Side-chain substitutions in a minibinder against a TonB C-terminal domain

The target was the TonB C-terminal domain-containing protein from Denitratisoma sp. DHT3.

Target sequence: MAPLVPAPSEPMAIHHAPQPPVAATSVARQADAASAPIVTAARFDADYLRNPTPAYPPASRRFNEEGSVLLRVLVSAGGSPLRVEVRQGSGYRRLDEAAREAVARWRFVPARLGAEPVEAWVEVPVEFSLAS

Starting binder sequence: GRILEYEFEVELPADSFAAFDAYADEIWEELGFDDPDVEYDFYEQLFDQWEEQREYYDGIATFTFNVRLDVQ

Predicted complex (target, then binder):
Amino acid sequence: MAPLVPAPSEPMAIHHAPQPPVAATSVARQADAASAPIVTAARFDADYLRNPTPAYPPASRRFNEEGSVLLRVLVSAGGSPLRVEVRQGSGYRRLDEAAREAVARWRFVPARLGAEPVEAWVEVPVEFSLAS
Amino acid sequence: GRILEYEFEVELPADSFAAFDAYADEIWEELGFDDPDVEYDFYEQLFDQWEEQREYYDGIATFTFNVRLDVQ
């Protein structure tokens, strides 16, 4: 390869013109610089969304099953739930499934990166309690 | 105890837990047993089978449940 030693002549005003700013595109350095753009998380609790509370399964009421389900929801840039996963179950599969089914029909305010709506995960806690 | 075996067939929307749960409740009421341990076992067996079958269905589908109860 001709990294061979070039003729020394030109002061090569060289080194000045081909400013090598490109190394700045190194991915590793940019990972550091990418910390903390303004991120607004997706939301599900605004009154205008009209998200109904999950229905209490009848069998769960009969067995006195109670608990909290922590769901993880992938919300589209348009505010639709694309995936609903149980991140931490209540200990009762009926409650977990009731929560998943209800939240799959919810509407969301999408997450934003700056002003741009983006697809993002959001955690949704659902509580089942028999206390009236 | 006495072992009883039942087979149920029903058309349900595959993506609705609520429809399944309502059916399970209806069947339990029709069986007429009054033993909480038997009731719990019944619902667990149905849930296991519903959960397994719904993976293969879209829309309205025929579910088959086979239940084995150990009654007093």

All structures and outcomes here came from computed predictions of the interface, and no affinity was measured.

The first round made the substitution D15S in the starting binder, which served as the reference. D15 lay in a loop and only grazed target E101. Predicted binding was essentially unchanged. Serine stayed just as marginal, which suggested that the charge at this position mattered little. The substitution was not kept.

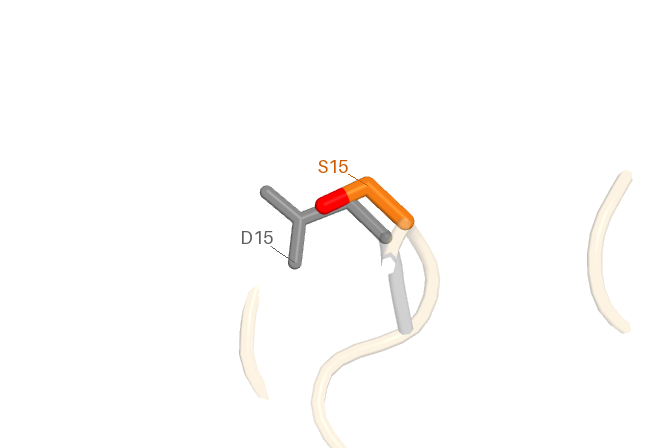
Binder substitution D15S, with the old side chain in gray and the new one in orange; target residues are blue in the close-ups, but none is near enough to appear here. In every panel, a dashed line is a polar contact in that particular model; the discussion ignores those that don't recur across predictions.

Round 2 tested S16R at the neighboring loop position, where serine formed a hydrogen bond with target E101. The score rated the two designs about equal, and S16 stayed. Arginine made a salt bridge with E101 but also lay against target R105, so repulsion between like charges may have canceled the benefit.

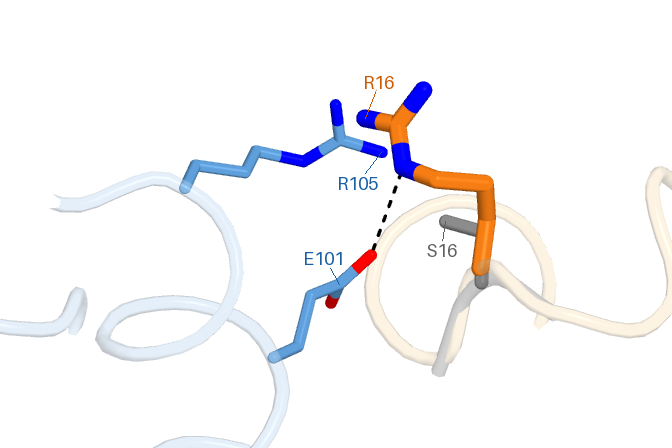
S16R beside target E101 and R105, with the old binder superimposed on the new pose.

In round 3, E44W replaced a glutamate in the binder's second helix that formed salt bridges with target R93 and R94. The modelled interaction got much weaker, and the variant was discarded. It could not be placed reliably on the target, so its contacts were unknown. A bulky, neutral indole probably could not stand in for a carboxylate serving both arginines.

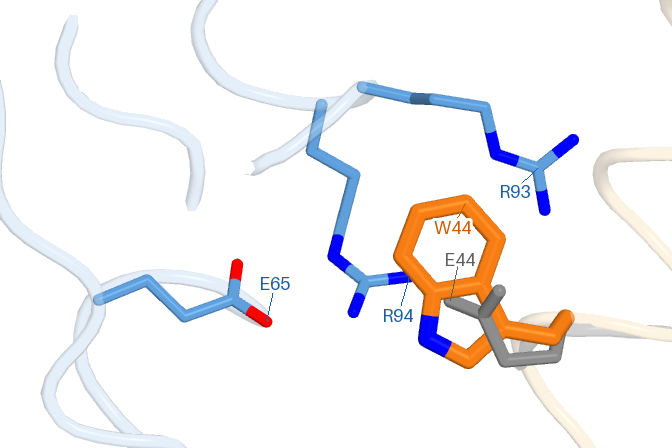
E44W overlaid on the reference pose, with target E65, R93 and R94.

Round 4 combined D15Y, D25F, F47W and W50Y. Besides the peripheral D15, these changed D25 in the first helix, which paired with target R62, and two aromatics in the second helix: F47, against target R93, R94 and E97, and W50, against E97. Predicted binding was weaker, and the reference stood. No dependable binding geometry emerged. The lost charge pair or the reshaped aromatics could have been responsible, but the effects could not be separated.

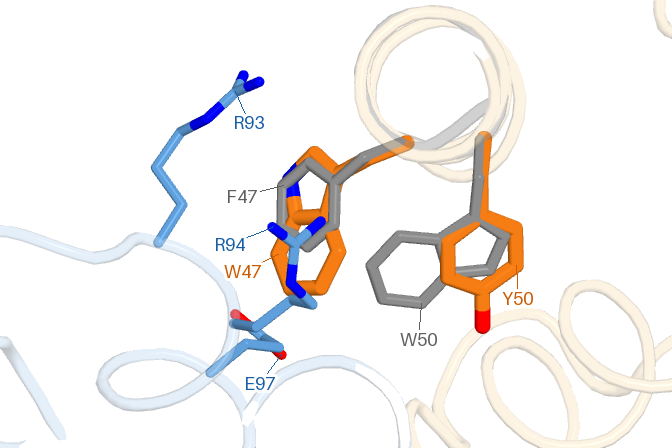
F47W and W50Y overlaid on the reference pose, with target R93, R94 and E97.

Round 5 tried F17Y in the first helix. The phenylalanine rested against target P57, R94, E97 and A98, while its backbone formed a hydrogen bond with target E101. The variant was inferior by the score and was set aside. Tyrosine retained all the same contacts, so these did not explain the decline.

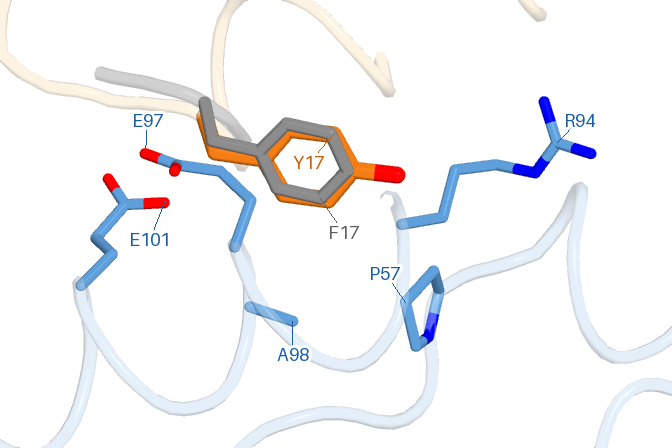
F17Y among target P57, R94, E97, A98 and E101.

Round 6 made the single substitution F47M, removing the ring that lay against target R93, R94 and E97. The modelled interaction got stronger, and this design became the reference. Methionine kept R93 and R94 but no longer reached E97, and binder E51 now also nestled against R93. A flexible nonpolar chain may have fitted the aliphatic stems of the arginines better than a rigid ring, even with fewer partners.

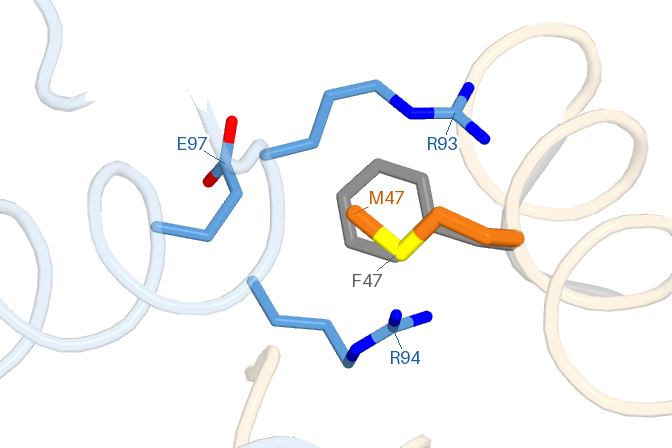
F47M with target R93, R94 and E97.

In round 7, D48E lengthened an acid in the second helix that formed a salt bridge with target R93. Predicted binding was weaker, so D48 was retained. Glutamate made only glancing contact with R93. Although the charge was the same, the extra methylene apparently moved the carboxylate out of position.

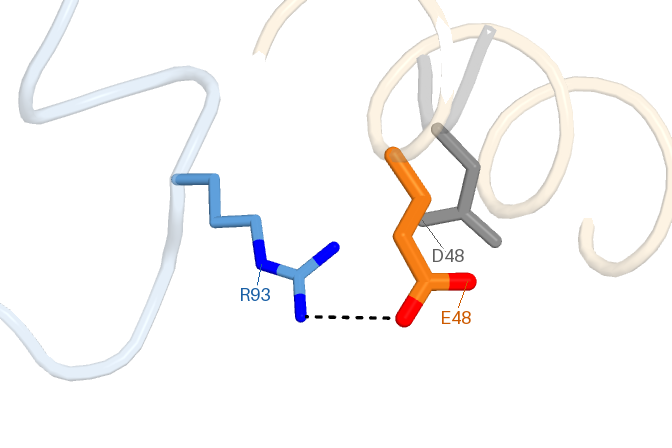
D48E beside target R93.

Round 8 brought together F17Y, A18S, D21E and D58E. F17 still occupied its patch around target P57 and A98. Also in the first helix, A18 bonded to target E101 through its backbone, and D21 brushed target P57 and P58. Binder D58, in a loop, had no consistent partner. The combination was superior by the score, and all four substitutions entered the reference.

S18 kept the backbone bond and added a side-chain hydrogen bond to E101. E21 reached target P58 and A59 and formed a hydrogen bond with the A59 backbone. Y17 lacked the contact with A98, and binder E58 remained unengaged. Since F17Y alone had been inferior on an earlier reference, the new bonds at 18 and 21 were plausible sources of the gain, but neither was tested by itself.

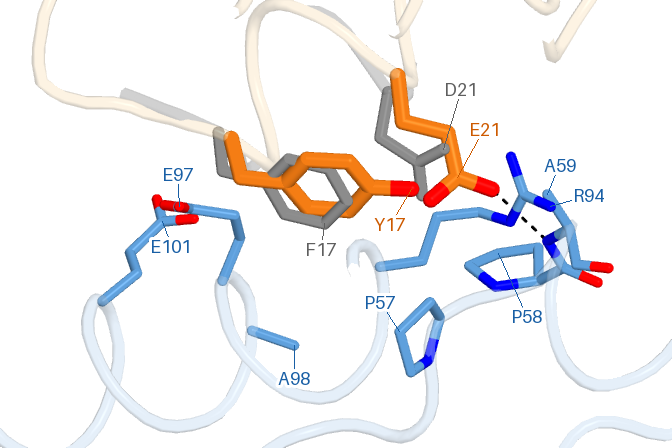
F17Y and D21E with target P57, P58, A59, R94, E97, A98 and E101.

Round 9 paired E39R with R54Y, both in the second helix. E39 formed a salt bridge with target R62 and touched target F63, while R54 paired with target E97 close to the like charge of target R100. Predicted binding was far weaker, and neither substitution was kept. The prediction gave no trustworthy arrangement of the complex. Placing a positive charge next to R62 and removing the partner of E97 could each have contributed.

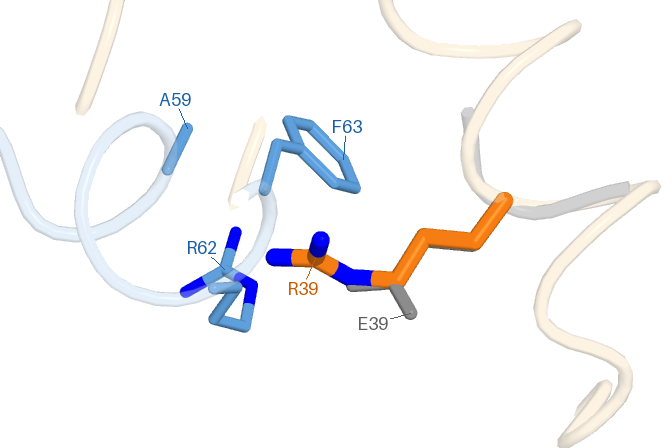
E39R overlaid on the reference pose, with target A59, R62 and F63.

Round 10 applied E39Q, E44M, M47G and R54E along the same helix. The old residues engaged target R62 and F63 (E39), R93 and R94 (E44 and M47), and E97 (R54). The modelled interaction got much weaker, leaving the reference as it was. The binder's placement was again uncertain. Neutralized acids, a reversed charge and a helix-destabilizing glycine were all possible causes, and none could be singled out.

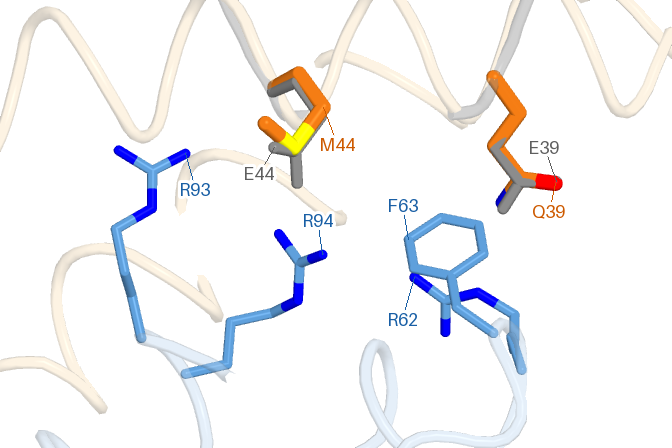
E44M and E39Q overlaid on the reference pose, with target R62, F63, R93 and R94.

Round 11 tested P36L, at a position in the second helix with no lasting target contact. Predicted binding stayed about level, and proline was retained. Leucine reached target F63, but binder Y17 lost target P57, and binder E21 shifted from P58 and A59 to P57. The added nonpolar contact may have been offset by this rearrangement.

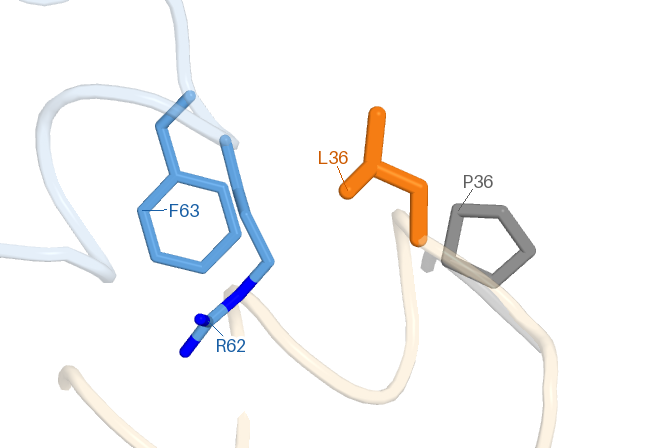
P36L near target R62 and F63.

In round 12, Y17W was combined with E51L. Y17 lay against target P57, R94 and E97. E51, in the second helix, both leaned on target R93 and formed a salt bridge with it, but sat near the like charge of E97. Predicted binding was stronger, and the pair was carried into a new reference.

Tryptophan kept the tyrosine's contacts, including the backbone bond to target E101, and also covered A98 and E101. Leucine stayed against R93 without the salt bridge. Elsewhere, binder E39 settled against target R62, and binder E21 exchanged P58 and A59, including its hydrogen bond, for P57. Broader coverage by the indole, relief of repulsion from E97, or both might have produced the gain.

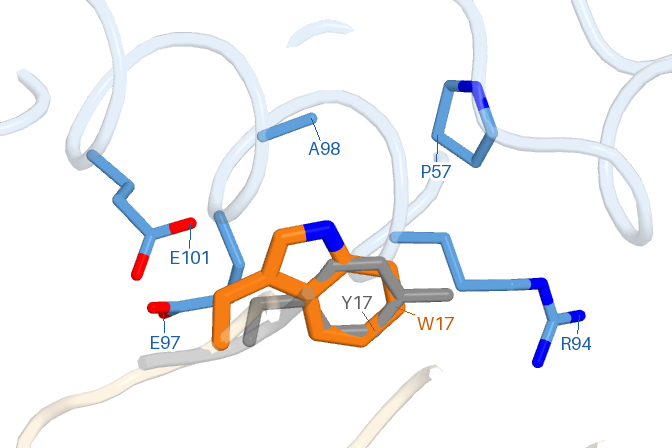
Y17W among target P57, R94, E97, A98 and E101.

Round 13 introduced E21Q and M47I, where E21 touched target P57 and M47 lay along target R93 and R94. This variant was far inferior by the score and was dropped. Its position on the target could not be established. A branched isoleucine might have fitted less well than methionine, or the charge at 21 might have mattered.

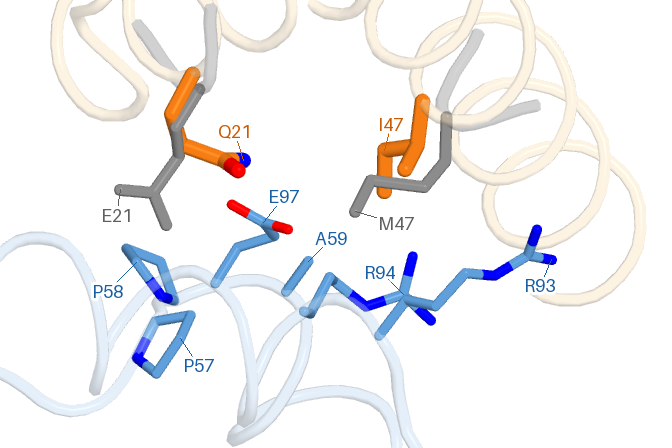
M47I and E21Q with target P57, P58, A59, R93, R94 and E97.

Round 14 shortened an acid with E44D. The glutamate bridged target R93 and R94, with the like charge of target E65 nearby. The modelled interaction got much weaker, so E44 remained. Aspartate paired only with R93, and a new contact between binder L51 and target E97 did not make up the difference. Together with E44W, this suggested that the position needed both a negative charge and enough length to reach R94.

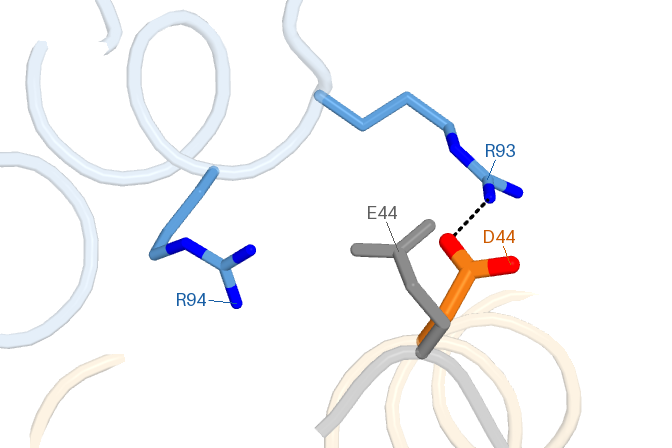
E44D beside target R93 and R94.

Round 15 grouped S16G, E21D, D48L and L51E. In the reference, S16 bonded to target E101, E21 touched target P57, and D48 and L51 met target R93 through a salt bridge and nonpolar contact, respectively. Predicted binding was far weaker, and the set was rejected. No reliable complex was obtained. Losing the polar bonds at 16 and 48 and restoring an acid near target E97 were possible causes, though none was isolated.

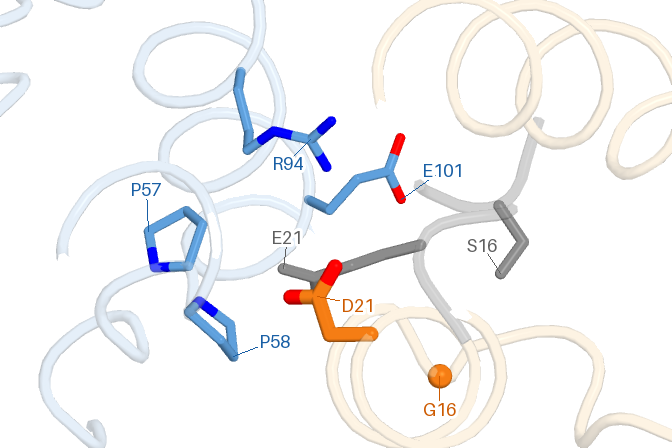
E21D and S16G with target P57, P58, R94 and E101.

Round 16 reversed a charge with E21K, at the residue resting on target P57. The variant was far inferior by the score, and E21 stayed. The prediction could not settle on a binding mode. A contact with proline did not by itself explain such sensitivity, but lysine may have been repelled at longer range by this arginine-rich face of the target.

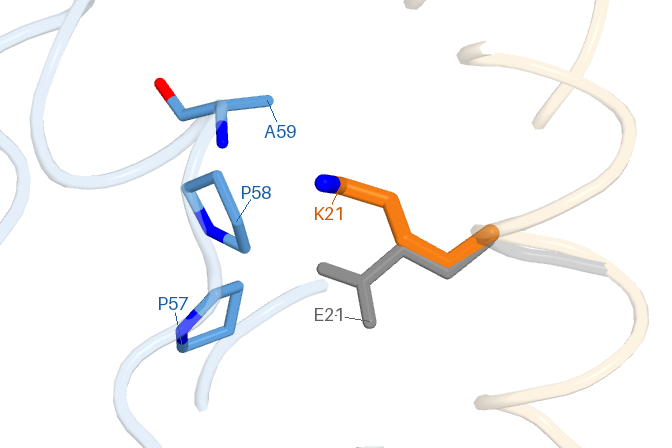
E21K overlaid on the reference pose, with target P57, P58 and A59.

Round 17 combined E21K with E39S, replacing the glutamate beside target P57 and the one that paired with target R62 and lay against R62 and F63. The modelled interaction got much weaker, and the reference was unchanged. The placement was once more unreliable. Because E21K alone had already caused a large decline, this round revealed little about E39S.

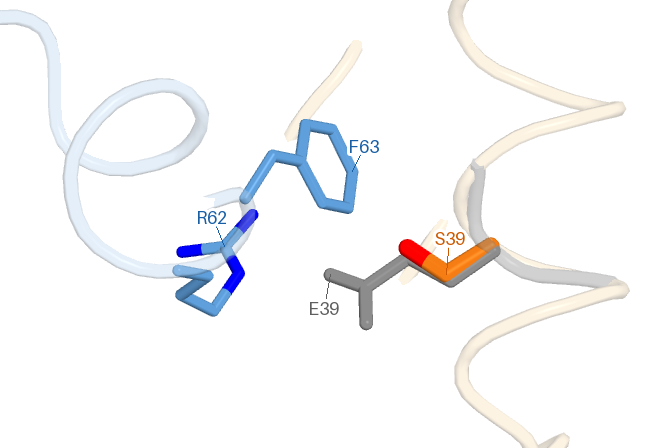
E39S overlaid on the reference pose, with target R62 and F63.

The best design overall was the reference from round 12, which differed from the start by F17W, A18S, D21E, F47M, E51L and D58E. Its interface was predicted with confidence, and its predicted binding was far stronger than that of the starting binder.

Final binder sequence: GRILEYEFEVELPADSWSAFEAYADEIWEELGFDDPDVEYDFYEQLMDQWLEQREYYEGIATFTFNVRLDVQ

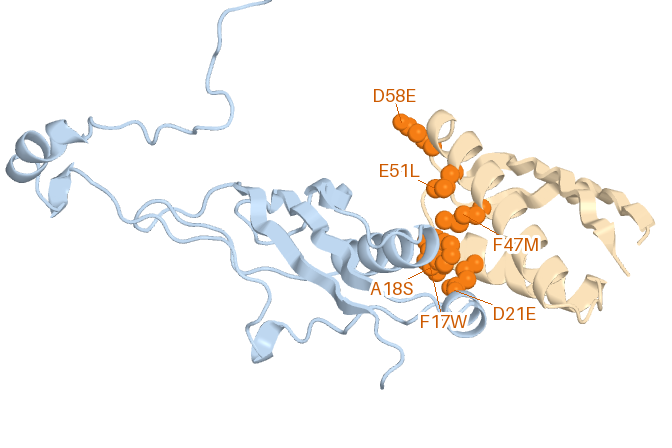
The whole final complex, with the target in pale blue, the binder in pale orange and the side chains that differ from the start as orange spheres.

The predictions favored a binder that met this target's arginines with acids of the right length and covered their stems with nonpolar side chains. Around target R93 and R94, that meant glutamate at binder position 44, aspartate at 48 and flexible methionine at 47, each supported by a single substitution. Leucine at 51 and tryptophan at 17, which spanned target P57, R94, E97, A98 and E101, were favored as a pair.

Small hydroxyl side chains at binder positions 16 and 18 bonded to target E101, and glutamate at 21 sat beside target P57. Binder E39, Y40 and Y43 held the patch formed by target A59, R62 and F63, while binder W50 and R54 engaged target E97, although none of these five was varied alone. Binder positions 15 and 36 tolerated the single substitutions tried there without a gain. The predictions argued against lysine at 21, against a shorter acid or a bulky aromatic at 44, and against a longer acid at 48, so preserving a charge was not enough unless the side chain also put it in the right place.